# Editing an antibody Fv against a Flavihumibacter cupin

The target is a cupin type-2 domain-containing protein from Flavihumibacter.

Target sequence: MLHLNDIPAKEFLPGLFGKMLHGESSTLGVWEIRKGAVIPEHSHVNEQITYITEGELQMTIGGKTTVFGPGNVQVIPPNVPHSGLALTDCRVIDSWTPVREAYR

Starting Fv, with heavy (HC) and light (LC) chains each numbered sequentially: VH: QVQLEQSGAEVKKPGSSVKVSCKASGPNFTGNTLSWVRQAPGQGLEWMGRIFTNVGIANYAQKFQGRVTFTADKSTATSYMELRSLKSEDTAVYYCARMISDLLIIKFDVWGLGTTVTVSS VL: DIVMTQSPLSLPVIPGEPASISCRSSQSLLAGSYGNLLDWYLQKPGQSPQLLIYLASKLASGVPDRFSGSGSGTDFTLTISRVEAEDVGVYYCLQANHTPPFTFGGGTKLEIK

All structures and binding changes described here are computational predictions, not experimental observations.

## 1. HC R50Q + D102S

HC R50Q + D102S is a far poorer predicted binder than the starting Fv, which remains the working design. HC R50 in CDR-H2 forms a salt bridge with target E41, and HC D102 in CDR-H3 forms one with target R100. Neutral replacements can sustain neither, which may explain why the variant has no reliable pose.

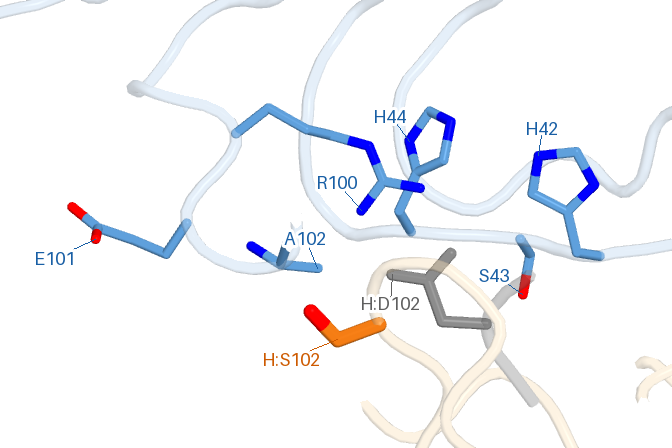
HC D102S overlaid on the working design's pose near target S43 and R100, with the old side chain gray, the new one orange and target residues blue. Throughout, dashed lines are the polar contacts of just the one model drawn; the discussion ignores those that don't recur across predictions.

## 2. HC N32E + D102I + L104V and LC S33R

Combining HC N32E + D102I + L104V with LC S33R also gives a much poorer predicted binder. Its placement is uncertain, so only the old contacts are informative. HC I102 cannot pair with target R100, and valine shortens HC L104, which lies against target F12, L13 and Y103. HC N32 only grazes target N79, while LC S33 hydrogen-bonds to the target's E11 backbone.

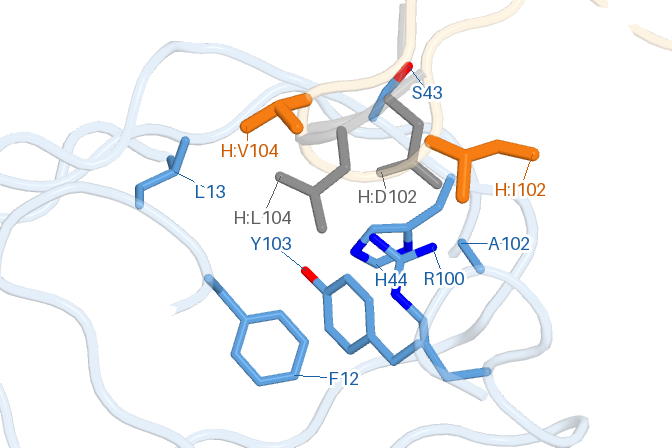
HC L104V + D102I overlaid on the working design's pose near target F12, L13, R100 and Y103.

## 3. HC F52H + N54V + V55L + D102S

With HC F52H + N54V + V55L + D102S, the Fv is a far poorer predicted binder. The original CDR-H2 residues cover target E41, S43, N79 and P81, and the variant finds no dependable pose. Reshaping this loop and removing the bridge to target R100 could each contribute.

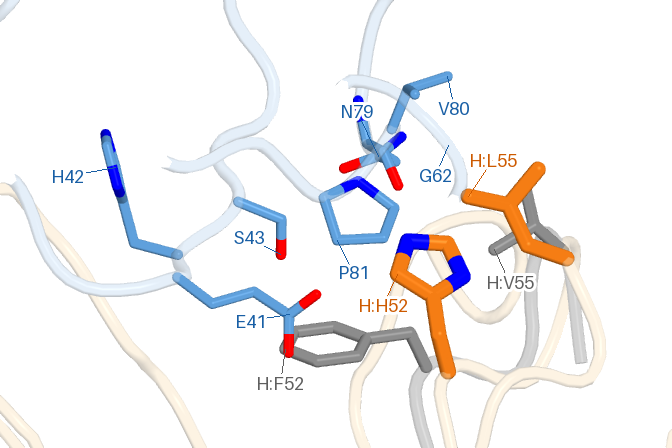
HC F52H + V55L overlaid on the working design's pose near target E41, S43 and P81.

## 4. HC N32F + F52Y and LC A31S + Y34F

HC N32F + F52Y with LC A31S + Y34F is a comparable predicted binder and is not retained. HC Y52 preserves the ring's packing and adds a hydrogen bond to target E41. LC F34, lacking a hydroxyl, loses the bond to the target's Y103 backbone and rests on target K10 and F12. HC F32 makes no stable contact, and LC S31 stays peripheral. Gains and losses may cancel.

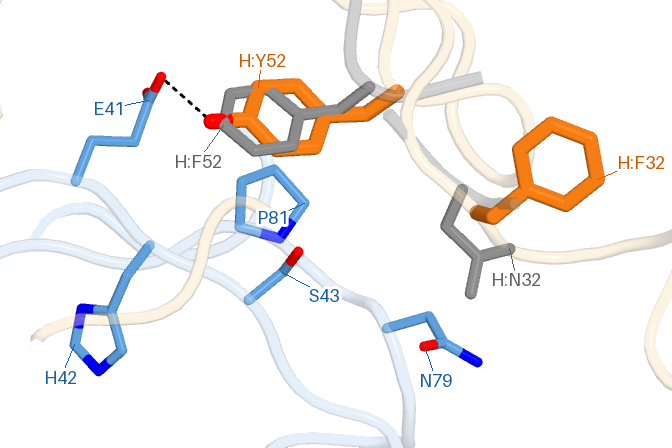
HC F52Y + N32F near target E41, S43, N79 and P81.

## 5. HC N54A

HC N54A alone is a better predicted binder and becomes the working design. Both asparagine and alanine sit against target N79, so no new contact explains the gain. A methyl group may fit here without the cost of shielding a polar amide from water.

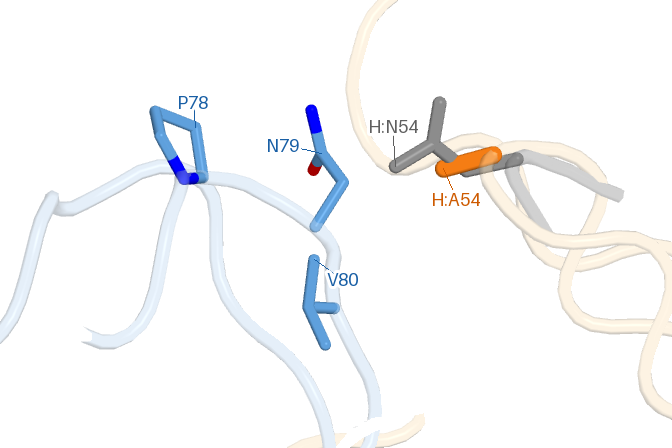
HC N54A beside target P78, N79 and V80.

## 6. HC N32G + K107L

Adding HC N32G + K107L yields a better predicted binder, and both edits are carried forward. Neither position, in CDR-H1 and CDR-H3 respectively, touches the target consistently before or after. The contacts leave the gain unexplained, though an effect on loop shape is possible.

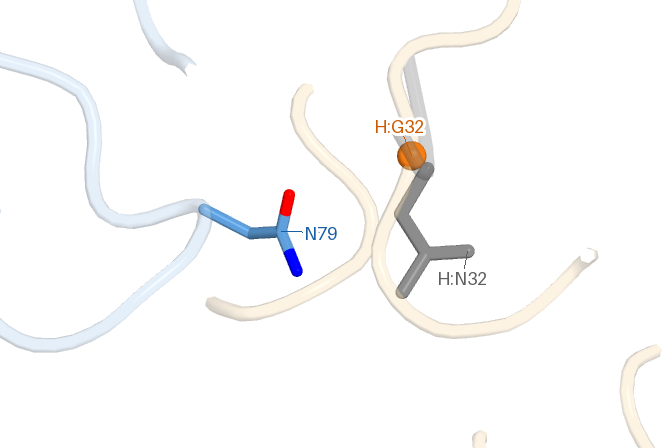
HC N32G with target N79.

## 7. LC Y34G

LC Y34G is an essentially equivalent predicted binder, so tyrosine stays. In the working design this CDR-L1 ring lies against target K10 and F12, whereas glycine merely brushes F12. Tolerance of so large a deletion suggests that the ring contributes little overall.

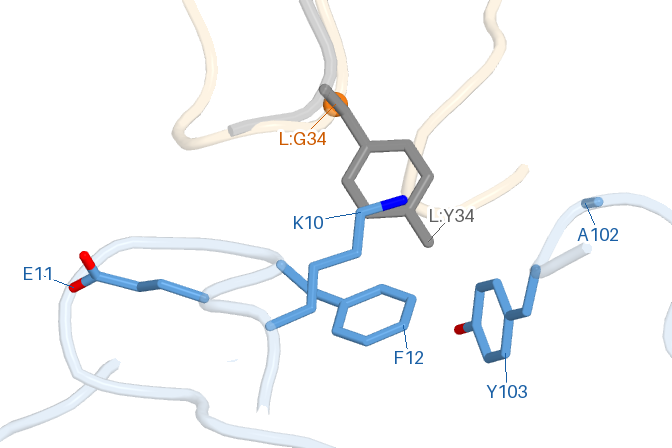
LC Y34G near target K10, F12 and Y103.

## 8. HC L103H + L104F and LC S33I + H98I

HC L103H + L104F with LC S33I + H98I is a poorer predicted binder and is set aside. HC L103 originally contacts target L13, P40 and H42. Histidine shifts to target A102, while HC F104 takes over the vacated patch. LC I33 keeps the backbone pairing with target E11, and LC I98 adds target L13 to its P40 contact. Hydrogen bonds from HC T33 and S101 to target S43 disappear, suggesting that the rearrangement costs more than the new packing returns.

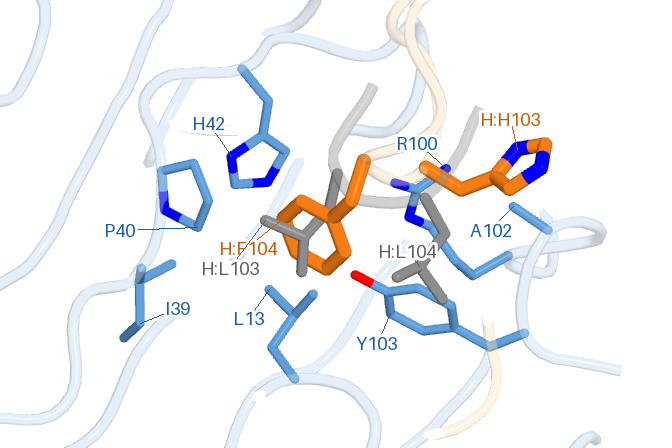
HC L104F + L103H among target L13, P40, H42 and A102.

## 9. HC F52I and LC Y34F

Pairing HC F52I with LC Y34F makes a much poorer predicted binder, with no convincing pose. Branched isoleucine may not reproduce the flat ring's fit against target E41, S43 and P81. LC F34 was tolerated in variant 4, which casts suspicion on HC I52, although that edit is not tested alone.

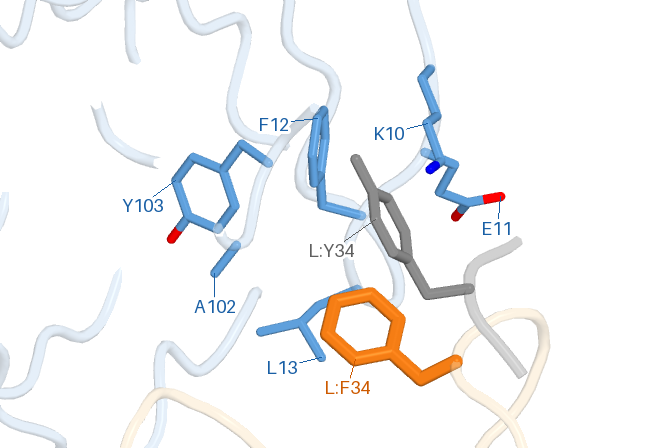
LC Y34F near target K10, F12 and Y103.

## 10. HC A54L + I57F

HC A54L + I57F is a far poorer predicted binder. HC L54 reaches target V80 as well as N79, and position 57 trades contact with target G62 for E41. Meanwhile, the salt bridge between HC R50 and target E41 is lost. The added bulk plausibly crowds out this charge pair.

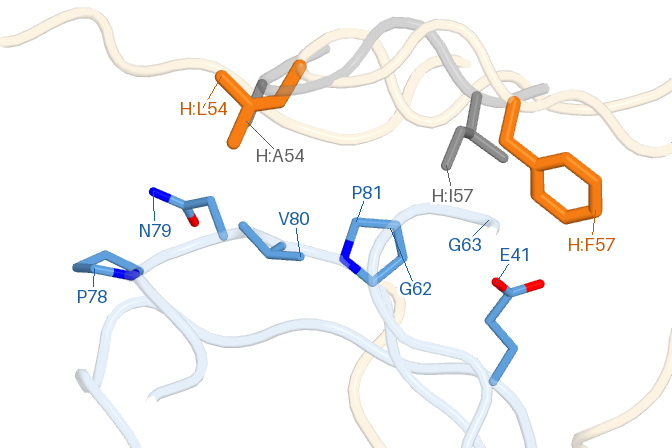
HC A54L + I57F near target E41, G62, N79 and V80.

## 11. HC I57A + D102N + L103F and LC S33H

The variant HC I57A + D102N + L103F with LC S33H is a much poorer predicted binder. HC A57 no longer reaches target G62, and HC N102 offers target R100 only a backbone hydrogen bond in place of the salt bridge. HC F103 spreads onto target L16, I39 and Y103 but leaves P40, while LC H33 retains backbone pairing with target E11. Broader hydrophobic contact apparently fails to offset the losses.

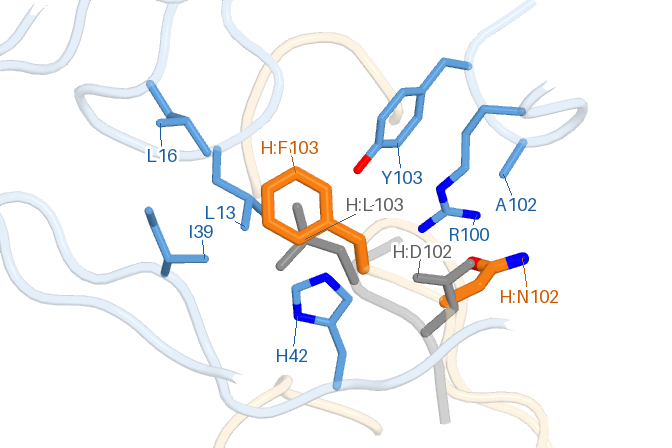
HC L103F + D102N near target L13, I39, H42 and R100.

## 12. HC F29S + F108M and LC G32I + P100L

HC F29S + F108M with LC G32I + P100L is a better predicted binder and becomes the working design. LC G32 scarcely meets the target, whereas isoleucine settles against target E11, L13 and P14, a largely nonpolar patch suited to an aliphatic side chain. HC I57 also gains target P81. The other edited positions make no lasting contact. The new packing is a plausible cause, but no edit is isolated.

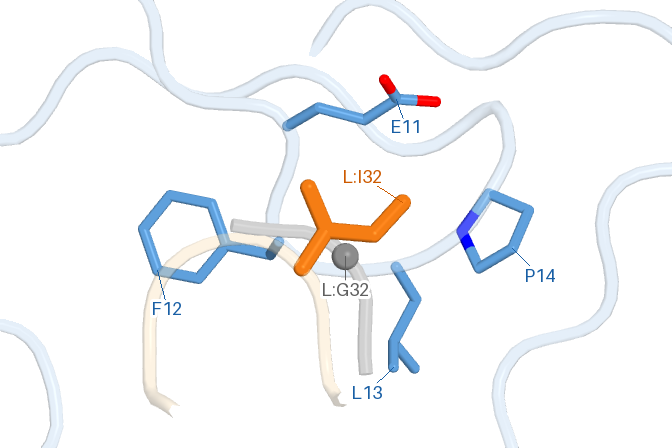
LC G32I beside target E11, L13 and P14.

## 13. HC G31D

HC G31D is neither a better nor a poorer predicted binder, and is not adopted. A glancing contact with target N79 becomes a hydrogen bond involving the backbone. At the interface's edge, such a bond may simply replace one to water.

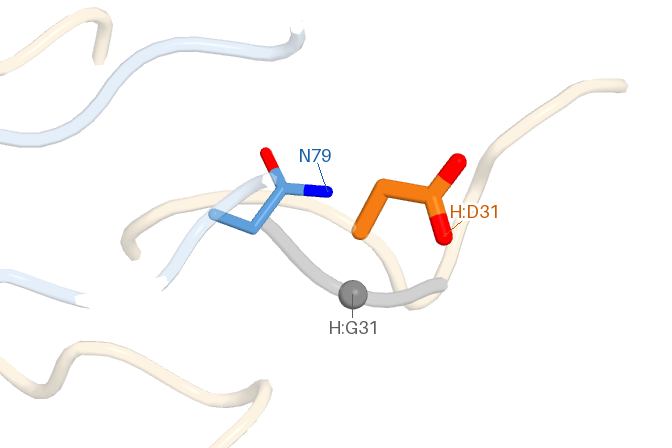
HC G31D beside target N79.

## 14. LC A31H + Y34M

LC A31H + Y34M is a similar predicted binder, leaving the working design unchanged. LC position 31 remains marginal, skimming target L13 and P14. LC Y34, which here contacts target F12 and hydrogen-bonds to the Y103 backbone, gives way to a methionine that only grazes target A102. Again the tyrosine appears dispensable.

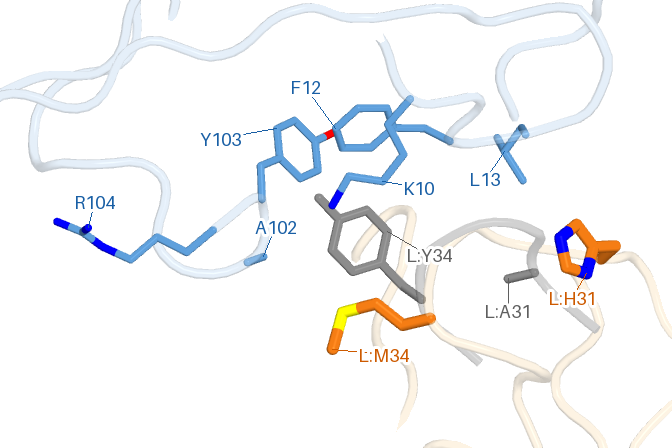
LC Y34M + A31H near target F12, L13, A102 and Y103.

## 15. HC R50A + D102N

HC R50A + D102N is a far poorer predicted binder and is discarded. As in variant 1, the charges that pair with target E41 and R100 are both removed, and no reliable pose emerges. Even asparagine's resemblance to aspartate does not rescue the combination.

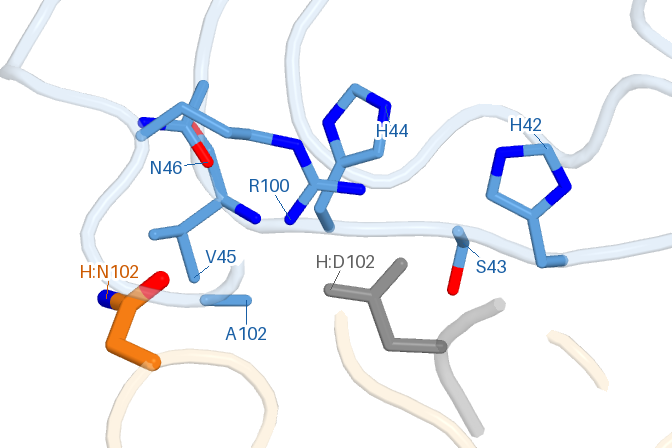
HC D102N overlaid on the working design's pose near target S43 and R100.

## The final design and the target's preferences

The best design is variant 12, which carries HC F29S + N32G + N54A + K107L + F108M and LC G32I + P100L. It is a far better predicted binder than the start, with a confidently modelled interface.

Final sequence: VH: QVQLEQSGAEVKKPGSSVKVSCKASGPNSTGGTLSWVRQAPGQGLEWMGRIFTAVGIANYAQKFQGRVTFTADKSTATSYMELRSLKSEDTAVYYCARMISDLLIILMDVWGLGTTVTVSS VL: DIVMTQSPLSLPVIPGEPASISCRSSQSLLAISYGNLLDWYLQKPGQSPQLLIYLASKLASGVPDRFSGSGSGTDFTLTISRVEAEDVGVYYCLQANHTLPFTFGGGTKLEIK

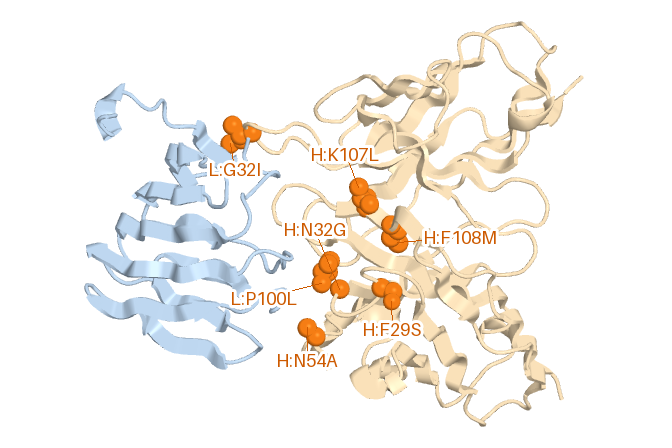
The final complex, with the target pale blue, the binder pale orange and side chains that differ from the start as orange spheres.

The predictions favor a positive HC R50 facing target E41 and a negative HC D102 facing target R100. Every variant that loses either bridge is a far poorer predicted binder, although each also carries other changes. They favor an aromatic ring at HC 52 over target S43 and P81, a small alanine at HC 54 beside target N79, and the existing aliphatic HC V55 and I57 along target P81 and G62.

The target's nonpolar surface around F12, L13, P14 and P40 appears well served by HC L103, HC L104 and LC I32, with hydrogen bonds from HC T33 and S101 to target S43 alongside. HC 31, LC 31 and LC 34 tolerate the substitutions tried. The predictions argue against neutralizing the paired charges, enlarging HC 54 and 57 together, or adding bulk to CDR-H3 at the expense of its polar contacts.